Designing a minibinder against ribosomal protein uL18

A phenylalanine on a strand of the target offered a flat, nonpolar ring for a binder to cover, with polar and charged side chains around it. The target was large ribosomal subunit protein uL18 from Helicobacter hepaticus, possibly just one domain of it, and the binder was a helical protein of 90 residues. Every structure and outcome here came from computation, not from a laboratory measurement.

Target sequence: MTDKVLKRKQLLKVKRKLRTRGKIFGRADKPRVSVFKSNKYFYAQAINDELGVTLASVDGKKLGLGNNKENAKQIANEFATSLKKAKITEVVFDRNGYLYHGVVAAFADTLRENGIKL

Starting binder sequence: QSPREEFRILLRNIKRERSLTEEYMKVAEDLEFLRSIKRSLEFLLGIIEDLRESGEDDEDLREQRRIIRRLLRAVERRIRRAERRERRRQ

The predicted pose of the binder on its target:
Amino acid sequence: MTDKVLKRKQLLKVKRKLRTRGKIFGRADKPRVSVFKSNKYFYAQAINDELGVTLASVDGKKLGLGNNKENAKQIANEFATSLKKAKITEVVFDRNGYLYHGVVAAFADTLRENGIKL
Amino acid sequence: QSPREEFRILLRNIKRERSLTEEYMKVAEDLEFLRSIKRSLEFLLGIIEDLRESGEDDEDLREQRRIIRRLLRAVERRIRRAERRERRRQ
């Protein structure tokens, strides 16, 4: 039995665990966008859950942009650029328990304005 | 949502992504896959450090920090091993 067979068995186990924990699952061609919001900053990742690989990310702190609606638009523009470089034009948006308004809505709406289908 | 509720949501999301990343780490052997795991852990640690700079002092937050730092040390060791294997094949 090869290492690839054992690795595949473990990946299937992880996939089953993901499906039982949540309803949102990202793929390479339609990754899961997961957002994180602190008092000061906003962050996001695009994740291929089949492989556990982050395909793109944006970090508002590294950009020097605080957590407000205007900056959320700039953060989303940067994230959309990264998504397009990875040839990603469609995502599954995971609000992660945040309400869809304010900074979160501004981020998501700006992704749509950049041509990202969500 | 109140600041307390948003902190709770953020911490839950950090815990969830850390747990998922930890599961993928168990099956990771490929160098690029290991490097992706490392980047994911560094991303989460960065958020935790932001929370600490903001004055958040929470037992669960401290625990997640300890777990992520342990996982980072482990994945770094595995990356070094994988890099040595790649060199030997040349």

That phenylalanine was the target's Phe36, and the binder's first and second helices both lay against it. Each candidate was made by mutating the best design so far and was then compared with it.

The first candidate carried N13S, in the first helix, and predicted affinity increased. Asparagine had touched target Phe36 and Asn96 and hydrogen bonded to the Asn96 backbone, whereas serine kept only Phe36. Binder Gln1 gained a hydrogen bond to the target's Leu99 backbone, so a smaller residue may have let the helix settle differently. N13S was carried forward.

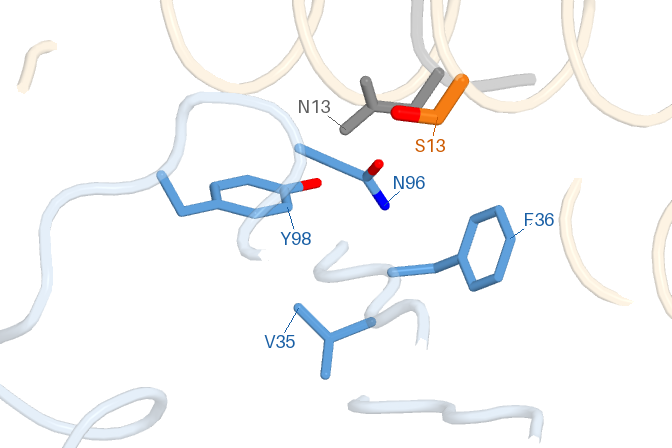
N13S near target Phe36 and Asn96, with the old side chain gray, the new one orange and target residues blue. Each close-up shows one of several predicted models, with close polar atoms joined by dashes; the description keeps to bonds found in a majority of the models.

V27L with D50I made the modelled interaction far weaker, leaving no reliable binding arrangement. Valine had rested on target Lys7, Gln10 and Leu11, and aspartate had hydrogen bonded to target Ser38 and Tyr43. Isoleucine cannot accept bonds from those hydroxyls, a plausible cost, though either mutation could have been responsible.

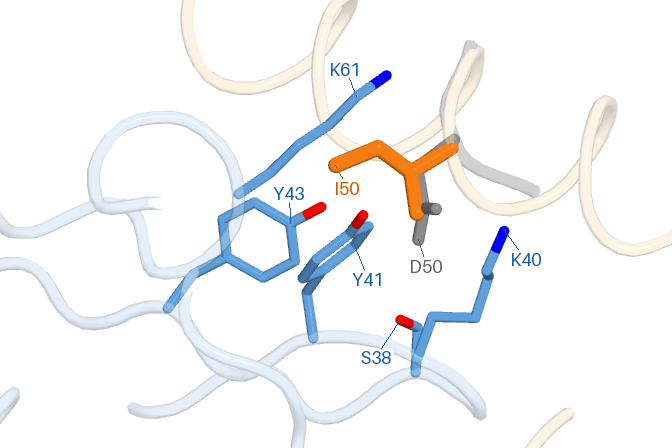
D50I, laid onto the earlier pose, near target Ser38, Tyr41 and Tyr43.

I9L and L10E, both in the first helix, sharply decreased predicted affinity, and the binder could not be placed with confidence. Isoleucine had lain along the target loop from Asn96 to Tyr98, and leucine against target Phe36 and Ser38. A charge beside the phenyl ring may have been costly, but its effect was not isolated.

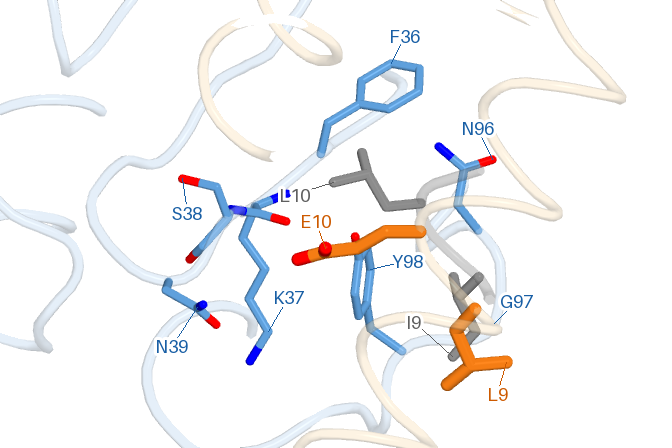
I9L and L10E near target Phe36, Ser38 and Tyr98.

Y24L alone was expected to give a much weaker binder, again without a trustworthy pose. This first-helix tyrosine had nestled among target Leu11, Val14, Leu51 and Gly52 while hydrogen bonding to the Asp49 backbone. Leucine is hydrophobic too, but probably lacked the necessary reach and hydroxyl.

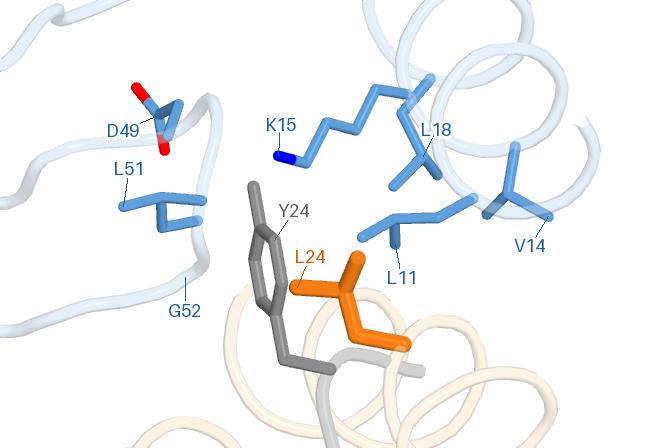
Y24L among target Leu11, Val14, Asp49 and Leu51.

With F43S, in the second helix, the modelled interaction became far weaker and the pose uncertain. The binder's ring had covered target Phe36, Tyr43, Gln45 and Ser57. Serine presumably left most of that surface bare.

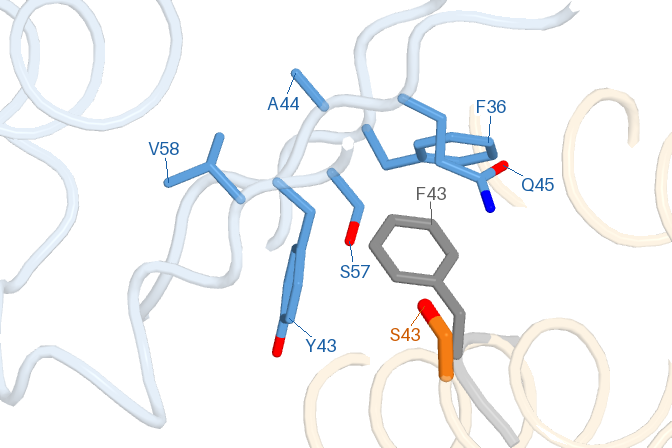
F43S, laid onto the earlier pose, near target Phe36, Tyr43 and Gln45.

The candidate with L10Y and E29D was far inferior by the score and had no dependable placement. Tyrosine may have been too bulky for leucine's place by target Phe36 and Ser38. Alternatively, shortening the loop glutamate may have broken its salt bridge to target Lys7.

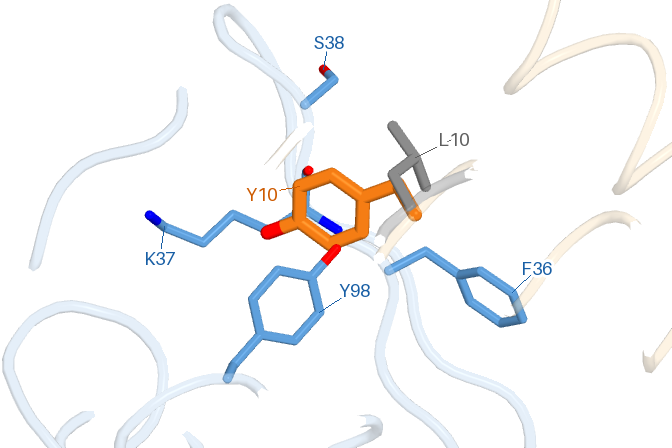
L10Y, laid onto the earlier pose, near target Phe36, Ser38 and Tyr98.

Predicted affinity dropped steeply with F43Y and D50K, and no convincing complex emerged. One mutation added a hydroxyl to the ring covering target Phe36. The other reversed the charge that had engaged target Ser38 and Tyr43. Their effects could not be separated.

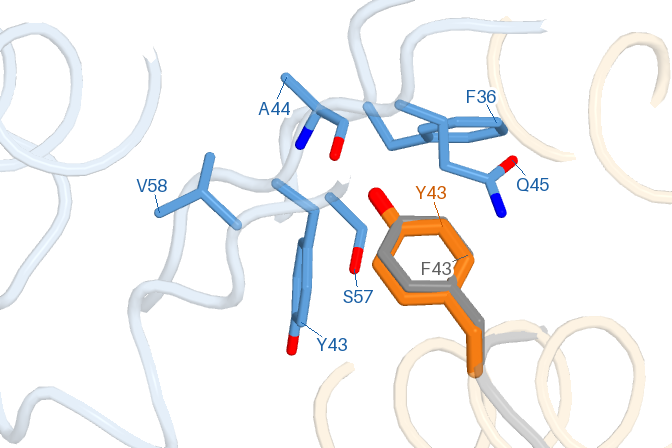
F43Y, laid onto the earlier pose, near target Phe36, Tyr43 and Ala44.

F43Q by itself was also expected to bind far more weakly, with its position unresolved. Glutamine is longer than serine, but a flexible, polar chain was apparently no substitute for a ring against target Phe36 and Tyr43.

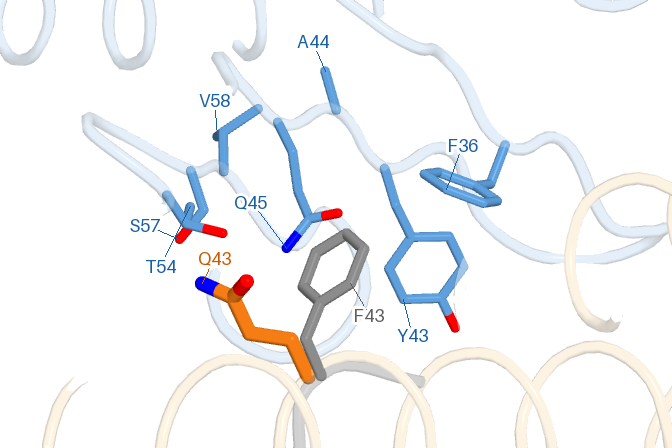
F43Q, laid onto the earlier pose, near target Phe36, Tyr43 and Gln45.

E6N with L10T strengthened the modelled interaction. Asparagine gave up glutamate's salt bridge to target Lys37 and only grazed the site. Threonine traded leucine's packing for hydrogen bonds to the target's Lys37 backbone and Tyr98, while binder Ile14 now reached Phe36. A small hydroxyl-bearing residue seemed to suit this polar edge, although the gain belonged to the pair. Both mutations were kept.

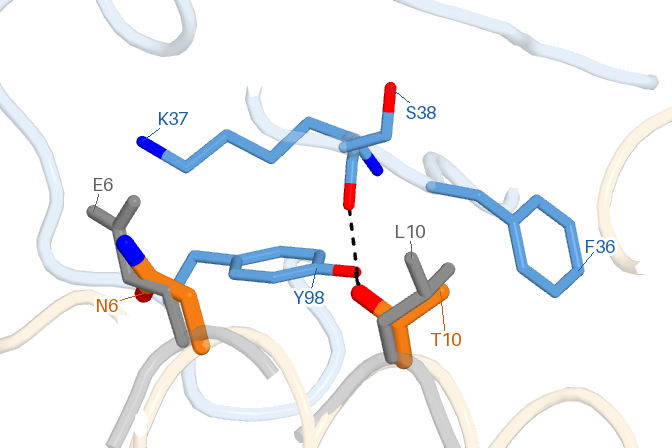
E6N and L10T near target Lys37, Ser38 and Tyr98.

F43Y together with L51F decreased predicted affinity. Tyrosine still covered target Phe36, Tyr43 and Gln45 and hydrogen bonded to the Ala44 backbone, but no longer packed against Ala44 or Ser57. The new phenylalanine extended from target Ser38 to Asn39. Binder Gln1 and Glu29 lost polar contacts, suggesting that the added bulk shifted the binder.

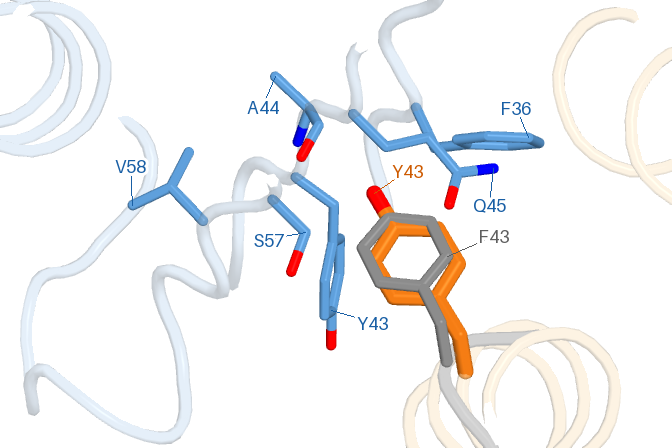
F43Y near target Phe36, Ala44 and Ser57.

S13A and F33I gave a candidate expected to be a stronger binder. Alanine sat against target Phe36 and Asn96 as serine by then did, while isoleucine largely withdrew from target Leu51 and Val53. Binder Arg16 gained contacts with target Lys17 and Leu18, including a backbone hydrogen bond. Those contacts, or alanine's preference for helices, might explain the gain. This became the best design so far.

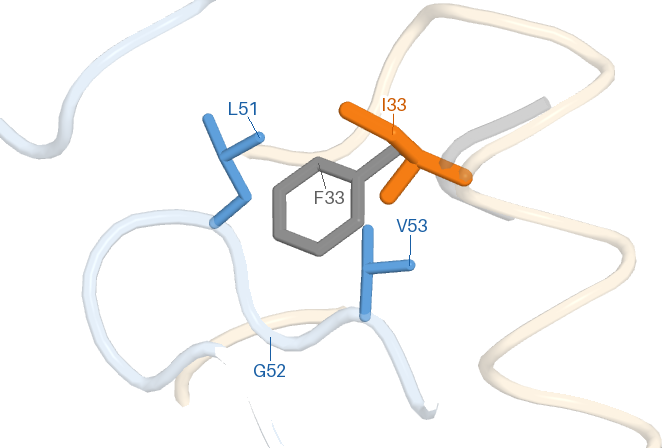
F33I beside target Leu51, Gly52 and Val53.

Combining F43L with I47Q made the modelled interaction much weaker. Leucine lost the ring's contacts with target Phe36 and Tyr43 and merely brushed Gln45 and Ser57. Glutamine retained isoleucine's partners, Phe36 and Tyr43, though with a more polar side chain. The missing ring seemed the likelier cause.

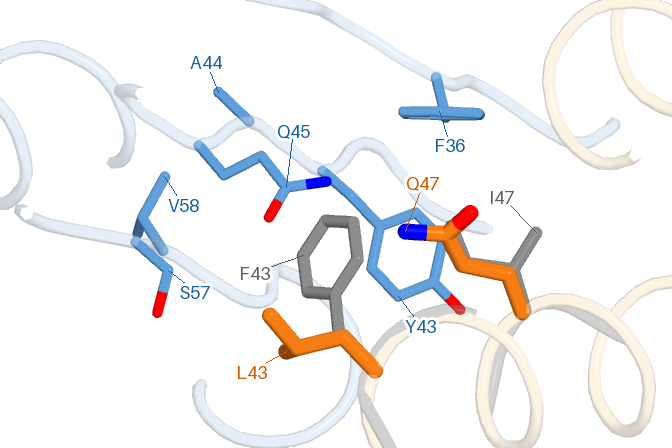
F43L and I47Q near target Phe36, Tyr43 and Gln45.

S19R left predicted affinity about the same and was not adopted. Serine's hydrogen bond to target Lys17 disappeared, and arginine found no lasting partner. Binder Arg16 lost contacts while neighboring parts of the first helix gained others, perhaps balancing out.

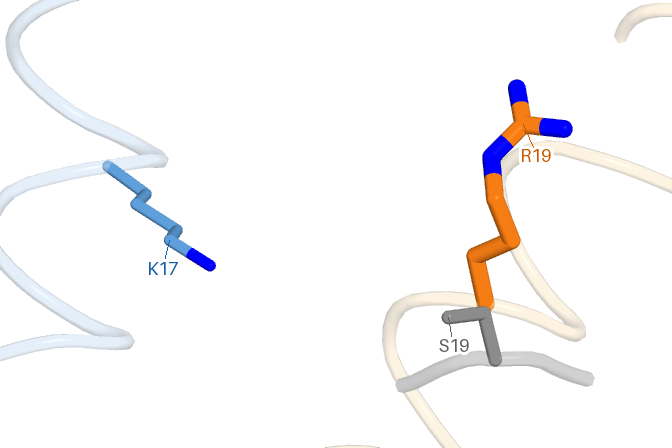
S19R beside target Lys17.

S36Y with F43Q was far inferior by the score. In the second helix, tyrosine spread over target Gly52, Val53 and Thr54 but lost serine's hydrogen bond to the Thr54 backbone. Glutamine bonded to target Gln45 while abandoning the ring's packing. The result matched that of F43Q alone, so tyrosine's own effect remained unclear.

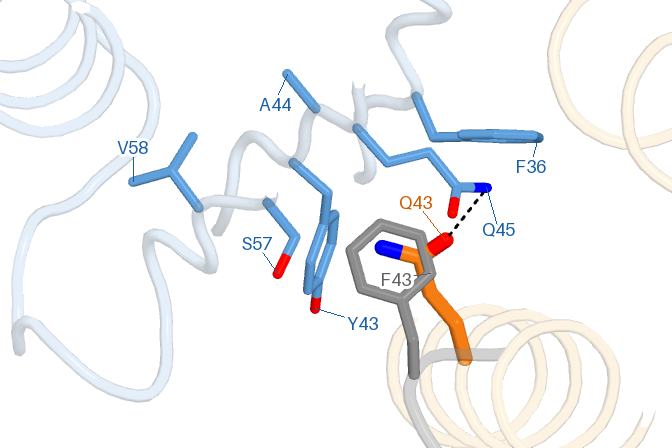
F43Q near target Phe36, Tyr43 and Gln45.

D30T, in the loop after the first helix, made no real difference to the modelled interaction and was set aside. Aspartate had touched target Thr2, and threonine made no persistent contact. That peripheral contact probably contributed little.

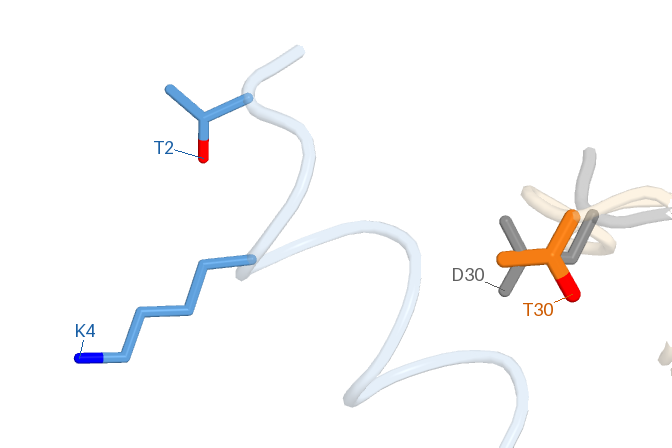
D30T near target Thr2 and Lys4.

The candidate with L20R and R69K was expected to bind about as well, and was not retained. Arginine kept leucine's contact with target Leu18, lost Val14 and Lys17, and approached the like-charged Arg32. New packing by binder Tyr24 and Val27 may have compensated. Position 69, in the third helix, had no stable target contact with either residue.

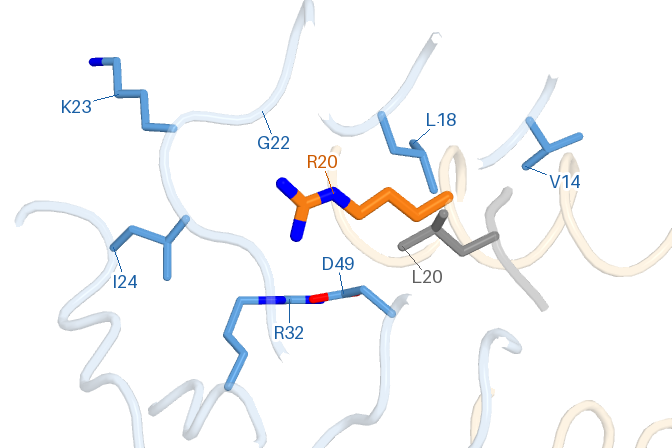
L20R near target Val14, Leu18 and Arg32.

Predicted affinity decreased with L51K and S54A. Leucine had packed against target Ser38, whereas lysine only skimmed Lys37 and Ser38, and alanine lost serine's faint contact with target Lys40. Adding positive charge near these lysines may have been unfavorable, though neither mutation was tested alone.

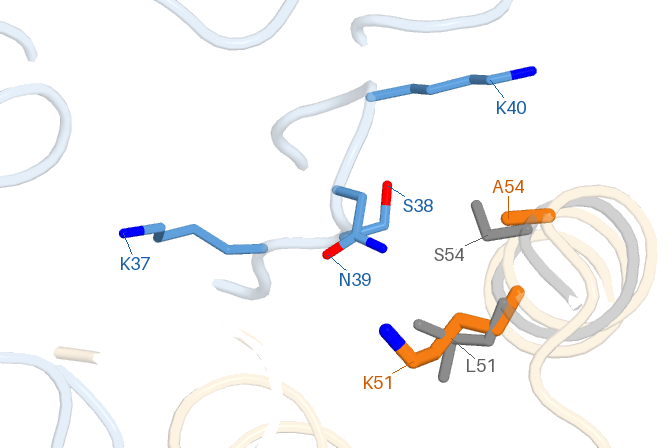
L51K and S54A near target Lys37, Ser38 and Lys40.

N6L with L44F was roughly level by the score, so neither was kept. Leucine packed along target Lys37, Ser38, Asn39 and Tyr98, where asparagine had hardly reached. At position 44, phenylalanine met target Gln45 in place of leucine's contact with Phe36. Broader contact at one spot did not improve the whole.

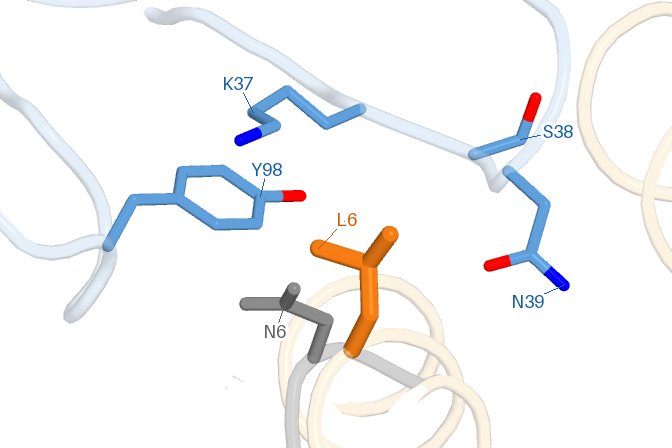
N6L near target Lys37, Asn39 and Tyr98.

N6M and A13W weakened the modelled interaction greatly. Methionine lay along target Lys37 to Asn39, much as leucine had. Tryptophan kept target Phe36 and Asn96 and added a hydrogen bond to Ser34, but binder Ile14 left Phe36 and Arg16 lost contacts. The large ring may have wedged the helix away, although methionine could have contributed.

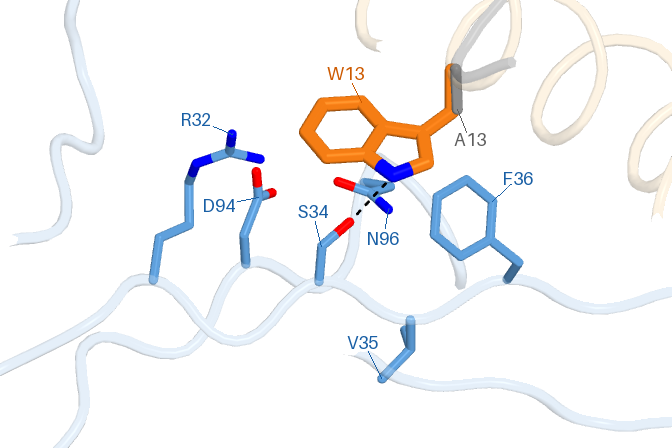
A13W near target Ser34, Phe36 and Asn96.

The best design overall carried E6N, L10T, N13A (reached through serine) and F33I. It had a confidently modelled interface and was expected to be a far stronger binder than the start.

Final binder sequence: QSPRENFRITLRAIKRERSLTEEYMKVAEDLEILRSIKRSLEFLLGIIEDLRESGEDDEDLREQRRIIRRLLRAVERRIRRAERRERRRQ

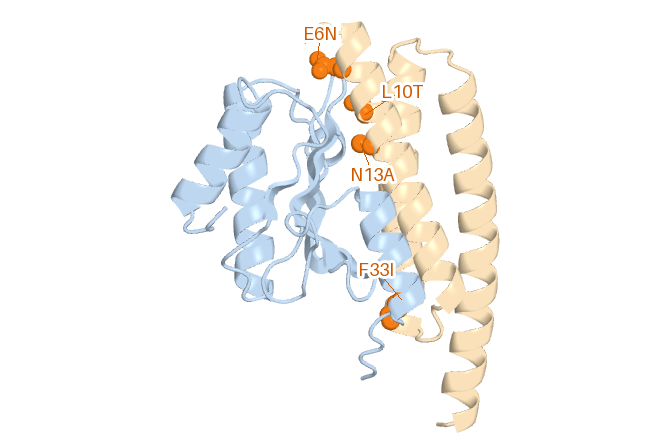
The final complex, with the target pale blue, the binder pale orange and side chains that differ from the start as orange spheres.

For this target, the predictions favored two aromatic anchors on the binder: Phe43 over target Phe36 and Tyr43, and Tyr24 reaching past target Val14 and Leu51 to hydrogen bond with Asp49. Every candidate that replaced either fared worse. Binder Ile14, Leu44 and Ile47 completed the nonpolar cover on Phe36, while Arg16 and Glu17 paired with target Asp94 and Arg32, although those roles rested mainly on modelled contacts.

The predictions also favored a small residue at binder position 13. With less certainty, because the mutations came in pairs, they favored threonine at 10, a hydrogen bond acceptor such as aspartate at 50, and leucine at 51. They argued against losing either anchor, crowding positions 10 and 13, or adding charge at position 10 or positive charge at 50 and 51. Positions 19, 20, 30 and 69 appeared tolerant of the mutations tried.